Designing a minibinder against a TfoX/Sxy family protein

The target is a TfoX/Sxy family protein from Actinomycetes, possibly a single domain of it.

Target sequence: MELLDRVRTLLPDAEEKRMFGGVSFMVEGAMAVAVGPDGLMVRVDRAERESLLDRPGVAEQRMGERVMGGWVRVDAGALAEDAVLREWVGRVVA

Starting binder sequence: SLAEIKAFKAALMKILAGNKAPGNKLSKKTKQDLKDLVKEVKANYKMTESVRSFIDMVKGIKSLEMLEDLIGPLAFLEAAQ

Here is the predicted structure of the unmutated complex.
């Protein structure tokens, strides 16, 4: 099953916005996950972000040279296991 | 398209760079520039689903963080092209 469909299953109530070859999932009116062809961006706790960057396939999300402190980027290869994807996506549900 | 991603990202980054308000706030100029961007996009781009989503999200920008949270996914998707 494609990464996008797997995220849909985990966020059945989120509004989706199509974005130029990807999909953004809106939770409580705020962007929470953006899914692209090679992985996803996910909102994380700013205080936890630094430690999460130590995980394989996890990188800073940037906006030019500016680091987005409330987000990480996760490669699709690091999301093969459903339990791993569920843990990442579960962070955006309150 | 890739050209649309690049153009929209560049426009938002220019607006972000011009924001002279403290904290998480948007200056009056920034708010006006975002309104002007919506008008420009409606006038100059075909109204595809992605363009409509972009317009809707720009209209919803009420803070510096929300502006950044739109630029980030555009940069992410641009890199994936």
């Amino acid at each position: 099953m494609e990464l996008l469909d797997r995220v849909r299953t985990l966020l059945p109530d989120a509004e989706e916005k199509r974005m130029f070859g990807g999909v953004s999932f809106m939770v409580e009116g705020a962007m929470a996950v953006a899914v692209g062809p090679d992985g996803l961006m996910v909102r994380v706790d700013r205080a936890e972000r630094e430690s999460l960057l130590d995980r394989p396939g996890v990188a800073e999300q940037r906006m030019g040279e500016r680091v987005m402190g409330g987000w990480v980027r996760v490669d699709a290869g690091a999301l093969a296991e459903d339990a791993v994807l569920r843990e990442w996506v579960g962070r955006v549900v309150a | 398209s890739l050209a649309e991603i690049k153009a929209f990202k560049a426009a938002l980054m220019k607006i972000l760079a011009g924001n002279k308000a403290p904290g998480n706030k948007l200056s009056k100029k920034t708010k006006q520039d975002l309104k002007d961007l919506v008008k420009e996009v409606k006038a100059n781009y075909k109204m595809t689903e992605s363009v409509r989503s972009f317009i809707d999200m720009v209209k919803g920008i009420k803070s510096l963080e929300m502006l950044e949270d739109l630029i980030g996914p555009l940069a992410f998707l641009e890199a994936a092209q």

All structures and binding effects here are computed estimates, and none has been tested by experiment.

The binder's Glu68, in its fourth helix, lies against the target's Met63 and forms a salt bridge with Arg66. What happens on mutating glutamate 68 to aspartate?

Result: The mutant is predicted to bind far worse and is discarded. Asp68 keeps the salt bridge but loses Met63, and the binder's Asp69 loses its hydrogen bond to the target's Trp71. Charge alone seems insufficient here; length probably matters too.

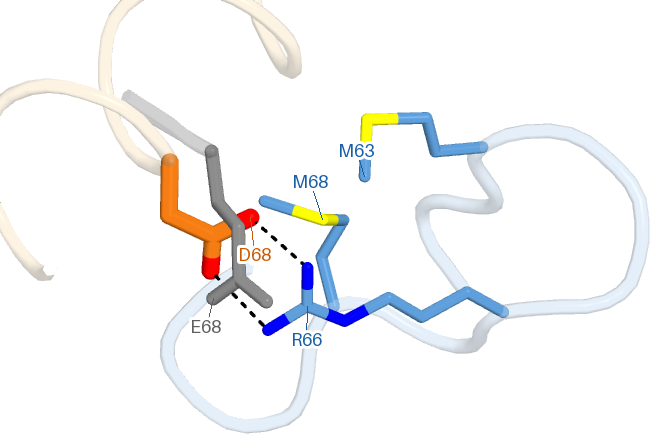
Glutamate 68 to aspartate near target Met63, Arg66 and Met68, with the old side chain gray, the new one orange and target residues blue. The close-ups each come from a single predicted structure, whose polar contacts are dashed; only those that persist from model to model count as bonds in the text.

On the same helix, Glu65 forms salt bridges with the target's Arg43 and Arg46. How does glutamate 65 to aspartate fare?

Result: Predicted binding is about the same, and Glu65 stays. Asp65 loses the bridges and only grazes Arg46, suggesting that these pairings contribute little.

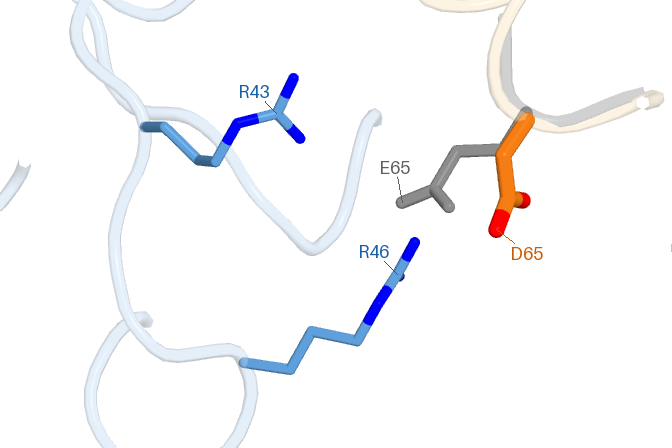
Glutamate 65 to aspartate, with target Arg43 and Arg46.

Leu16, in the binder's first helix, rests against the target's Met63. What does leucine 16 to asparagine do?

Result: Affinity is expected to hold steady, so Leu16 remains. The polar asparagine hardly reaches Met63, which implies that this nonpolar contact is dispensable.

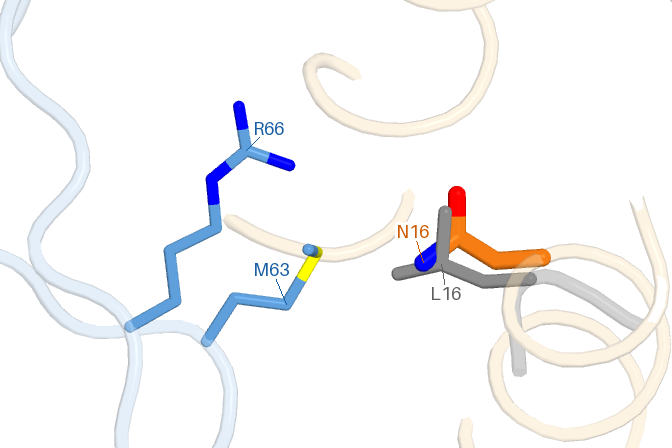
Leucine 16 to asparagine, with target Met63 and Arg66.

Ala75, in the fourth helix, only brushes the target's Gln61 and Arg62. What follows from alanine 75 to tyrosine?

Result: The mutation is expected to enhance affinity, and this mutant becomes the best design so far. Tyr75 lies against the target's Met63 and Gly64. Glycine leaves its backbone exposed, and a flat ring may cover that stretch of loop as alanine cannot.

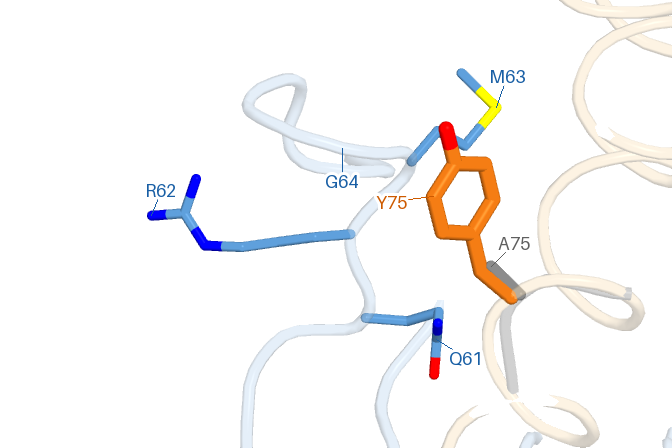
Alanine 75 to tyrosine, with target Gln61, Arg62, Met63 and Gly64.

At the binder's N-terminus, Ser1 makes glancing contact with the target's Phe20. What is the effect of serine 1 to phenylalanine?

Result: The mutation is computed to be neutral and is not kept. Phe1 meets the target's Phe20 and Gly21, but a chain end may be too mobile to profit from the added contact.

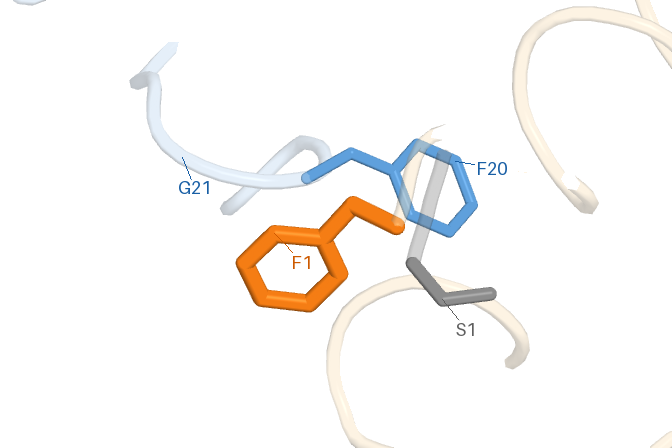
Serine 1 to phenylalanine, with target Phe20 and Gly21.

Late in the fourth helix, Leu77 contacts the target's Met19 and Gly22. How does leucine 77 to methionine compare?

Result: The mutant is a comparable predicted binder, and Leu77 stays. Met77 keeps Gly22 and trades Met19 for Gly36, while the binder's Phe76 shifts from Gly36 to Gly39. One nonpolar arrangement apparently substitutes for another.

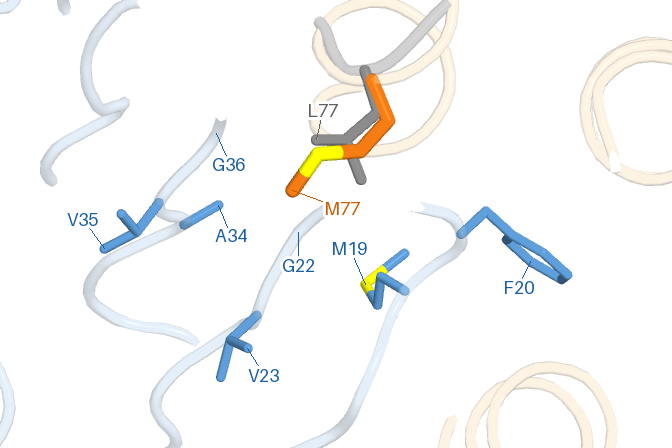
Leucine 77 to methionine, with target Met19, Gly22, Gly36 and their neighbors.

Leu74, also in the fourth helix, sits against the target's Met19 and Phe20. What comes of leucine 74 to glutamate?

Result: This mutation is computed to be highly unfavorable and is dropped. No reliable bound arrangement emerges, so new contacts cannot be described. Burying a charge beside these nonpolar side chains is a plausible cause.

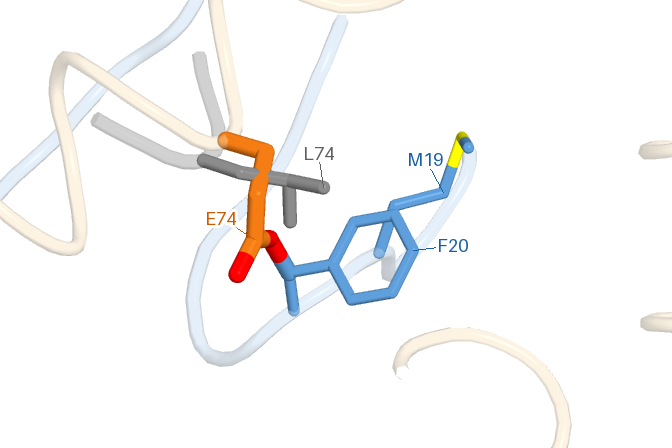
Leucine 74 to glutamate, with target Met19 and Phe20.

The binder's Tyr75 covers the target's Met63 and Gly64. What happens with tyrosine 75 to methionine?

Result: The mutant is a much poorer predicted binder, so tyrosine stays. Met75 retains Met63 but loses Gly64, and the binder's Phe76 leaves the target's Gly36. Since alanine and methionine both trail tyrosine, the site probably favors a broad ring over a merely nonpolar side chain.

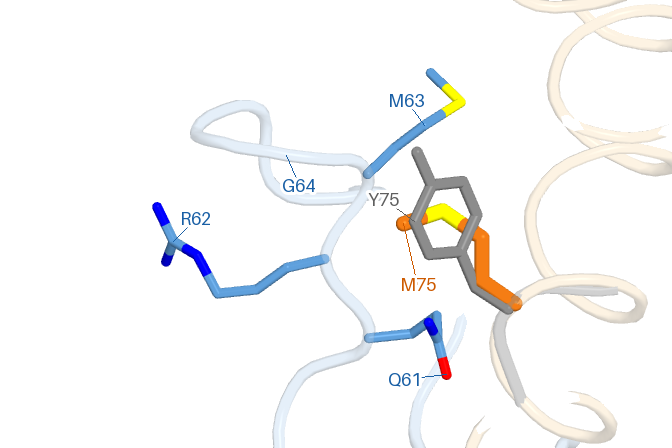
Tyrosine 75 to methionine, with target Gln61, Arg62, Met63 and Gly64.

With Tyr75 in place, the binder's Glu68 still contacts the target's Met63 and pairs with Arg66. How does glutamate 68 to aspartate fare in this setting?

Result: It is predicted to diminish binding, though less severely than before, and is again discarded. This time Asp68 keeps both Met63 and the salt bridge, so lost contacts cannot explain the result. Aspartate's weaker tendency to form helices could contribute in both cases.

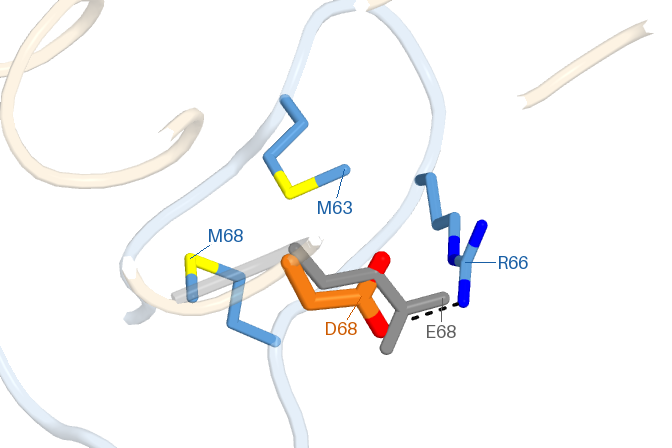
Glutamate 68 to aspartate, with target Met63, Arg66 and Met68.

Phe8, in the binder's first helix, lies against the target's Phe20. What does phenylalanine 8 to tyrosine do?

Result: Affinity is expected to be reduced, and Phe8 remains. Tyr8 still meets Phe20, so the contacts offer no explanation. Perhaps the added hydroxyl is poorly accommodated in nonpolar surroundings.

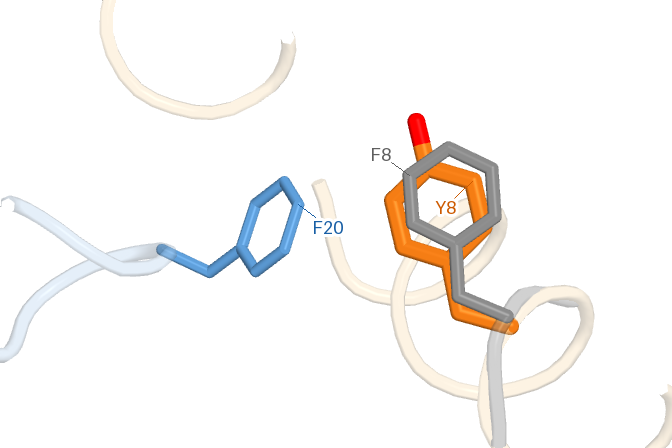
Phenylalanine 8 to tyrosine, with target Phe20.

Asp69, in the fourth helix, forms a salt bridge with the target's Arg43 and both touches and hydrogen-bonds to Trp71. What is the effect of aspartate 69 to leucine?

Result: The mutant is predicted to bind far worse and is set aside. Leu69 contacts the target's Met31 and Trp71 but can form neither polar bond. The salt bridges from binder Glu49 to target Arg18 and from binder Glu65 to target Arg46 also disappear. The carboxylate probably helps position the binder in a way that nonpolar contact cannot replace.

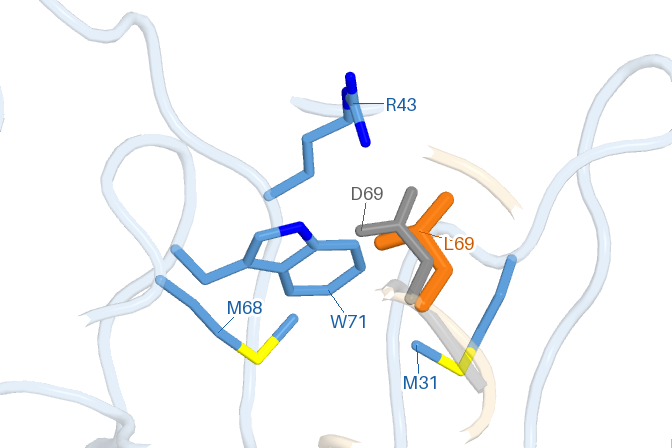
Aspartate 69 to leucine, with target Met31, Arg43, Met68 and Trp71.

In the binder's third helix, Met57 touches the target's Lys17 and Met19. How does methionine 57 to leucine compare?

Result: The mutation is predicted to boost binding and joins Tyr75 in the best design so far. Leu57 keeps both partners and adds the target's Met26 and Met31, although the binder's Leu74 loses Met19. A branched, less flexible side chain may fit this methionine-rich sheet more snugly.

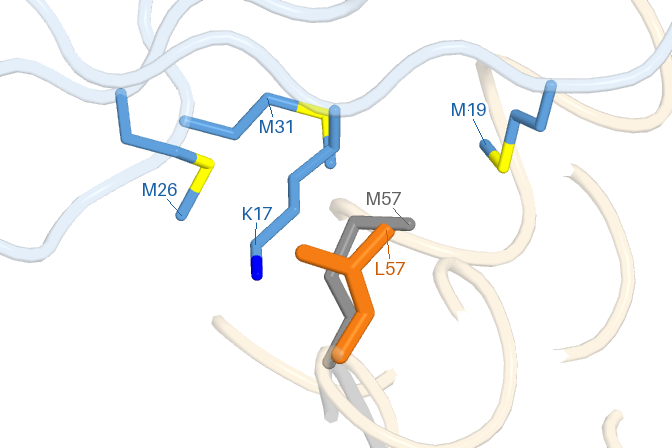
Methionine 57 to leucine, with target Lys17, Met19, Met26 and Met31.

Pro73, within the fourth helix, contacts the target's Met31, Ala34 and Met41. What follows from proline 73 to leucine?

Result: This mutation is computed to be favorable and is carried forward with Tyr75 and Leu57. Leu73 itself keeps only Met31, and Leu57 loses Met19 and Met31. However, the binder's Leu16, Phe54 and Met66 now meet the target's Met63, Met19 and Ala30, respectively. Replacing proline restores a backbone hydrogen-bond donor, which may let the helix relax and the binder seat better.

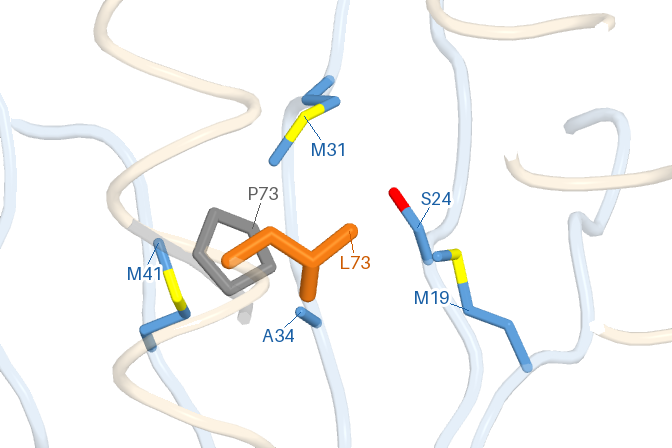
Proline 73 to leucine, with target Met19, Ser24, Met31, Ala34 and Met41.

The binder's Ser1 still only skims the target's Phe20. What comes of serine 1 to methionine?

Result: No real change in affinity is expected, and Ser1 stays. Met1 settles against Phe20 but, like phenylalanine, seems to gain little from a contact at the chain's end.

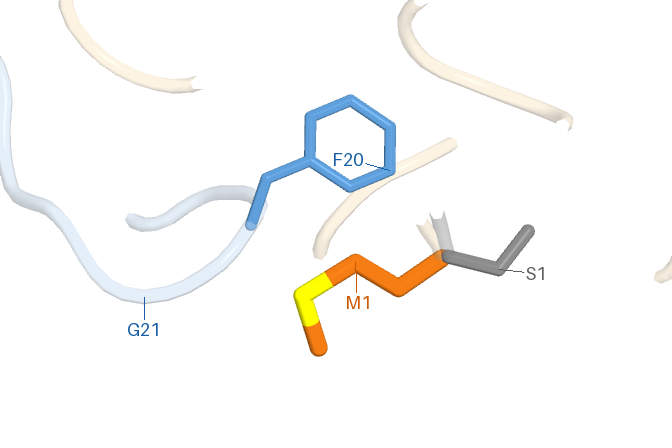
Serine 1 to methionine, with target Phe20 and Gly21.

Glu4, in the first helix, also lies against the target's Phe20. What happens when the charge is reversed by glutamate 4 to lysine?

Result: The mutant is predicted to bind about equally well and is not adopted. Lys4 keeps the contact, which probably relies on the carbon stem that both residues share.

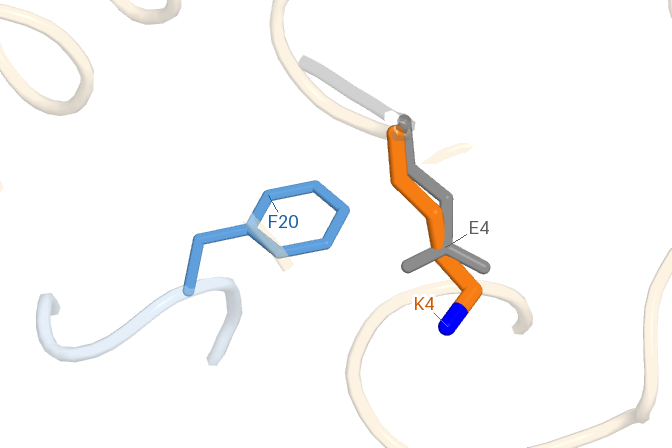
Glutamate 4 to lysine, with target Phe20.

In the best design so far, Leu74 contacts only the target's Phe20. How does leucine 74 to alanine fare?

Result: Predicted binding is essentially unchanged, and Leu74 is retained. Ala74 has no consistent contact with the target. Although the surrounding design has changed, this suggests that glutamate's penalty came from its charge more than from the loss of leucine.

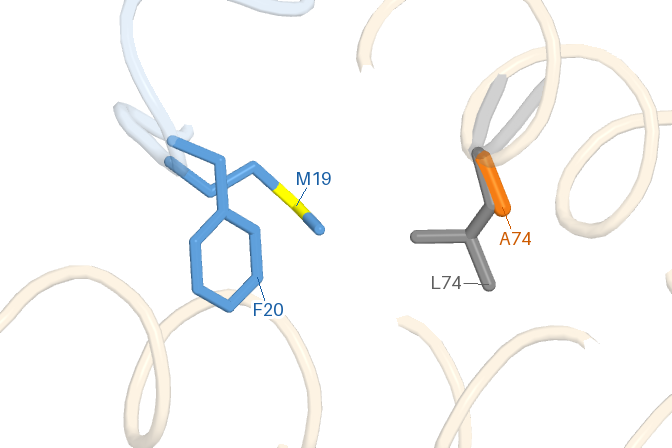
Leucine 74 to alanine, with target Met19 and Phe20.

Ser53, in the third helix, touches the target's Lys17 and Met19 and hydrogen-bonds to the backbone of Arg18. What does serine 53 to leucine do?

Result: The mutant is a poorer predicted binder, so Ser53 stays. Leu53 contacts Lys17 and Arg18 but loses Met19 and the hydrogen bond. The binder's Asp56 also loses its salt bridge to Lys17, and Leu57 leaves Met26. A small hydroxyl probably suits this strand, while bulk pushes the helix away.

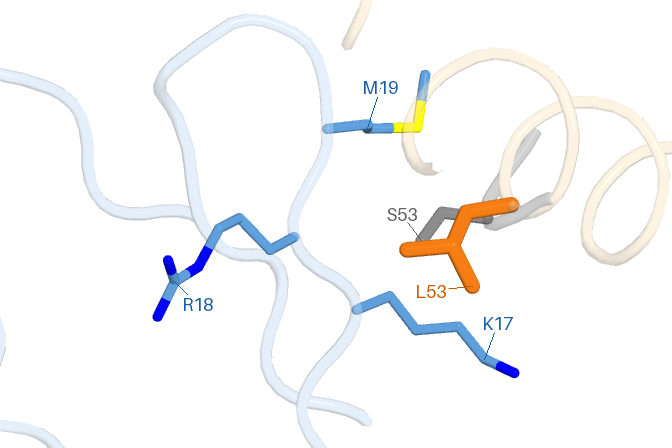
Serine 53 to leucine, with target Lys17, Arg18 and Met19.

A turn earlier, the binder's Glu49 lies along the target's Arg18 and forms a salt bridge with it. What is the effect of glutamate 49 to valine?

Result: The mutation is computed to make little difference and is left out. Val49 still touches Arg18 without the bridge, which may be worth little if water competes for the charges.

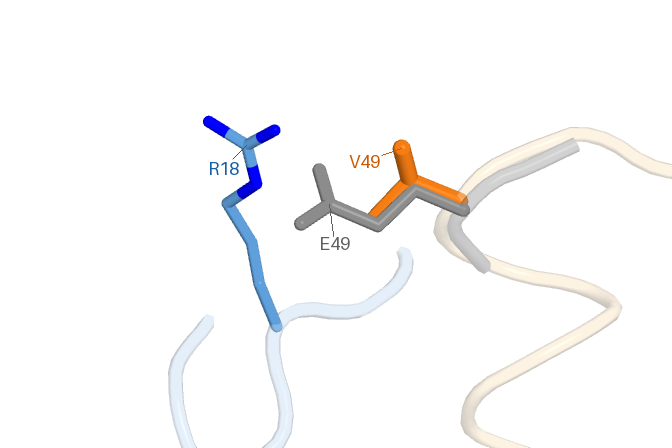
Glutamate 49 to valine, with target Arg18.

The binder's Leu16 rests against the target's Met63 in the best design so far. What follows from leucine 16 to alanine?

Result: Affinity is expected to stay about level, and Leu16 remains. Ala16 makes no lasting target contact, and the binder's Met66 loses the target's Ala30. As with asparagine, position 16 appears to matter little.

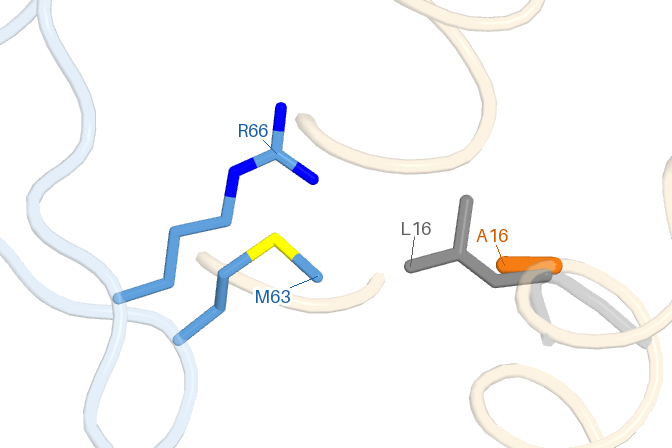
Leucine 16 to alanine, with target Met63 and Arg66.

The best design overall combines alanine 75 to tyrosine, methionine 57 to leucine and proline 73 to leucine. It is predicted to bind far better than the starting design, with a confidently modeled interface.

Final binder sequence: SLAEIKAFKAALMKILAGNKAPGNKLSKKTKQDLKDLVKEVKANYKMTESVRSFIDLVKGIKSLEMLEDLIGLLYFLEAAQ

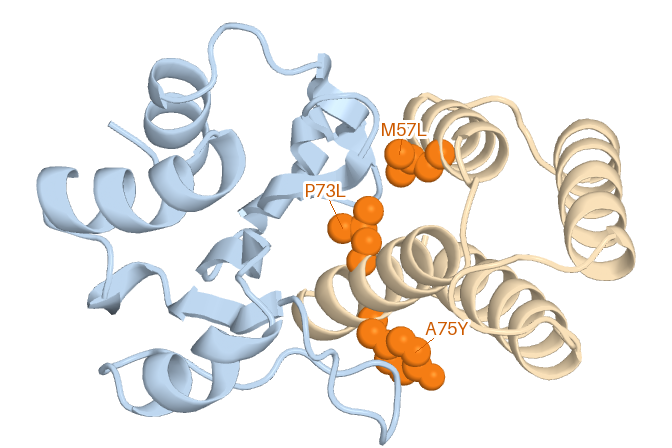
The final complex, with the target pale blue, the binder pale orange and side chains that differ from the start as orange spheres.

For this target, the predictions favor nonpolar coverage of a methionine-rich surface, supported by a few well-placed polar groups. On the binder, that means a tyrosine ring at 75 over the target's Met63 and Gly64, leucine at 57 near Lys17 and Met26, leucine at 73 against Met31, and phenylalanine at 8 beside Phe20. The favored polar residues are Asp69 for the target's Arg43 and Trp71, the longer Glu68 for Met63 and Arg66, and the small Ser53 for the backbone of Arg18. The binder's Phe76 also makes broad modeled contact, though it is never mutated.

Binder positions 1, 4, 16, 49, 65 and 77 tolerate the replacements tried, and 74 accepts alanine, so gaining or losing a contact need not change predicted affinity. The predictions argue against a negative charge at 74, a hydroxyl on the ring at 8, a bulky nonpolar residue at 53, a shorter acid at 68, and giving up either the carboxylate at 69 or the ring at 75.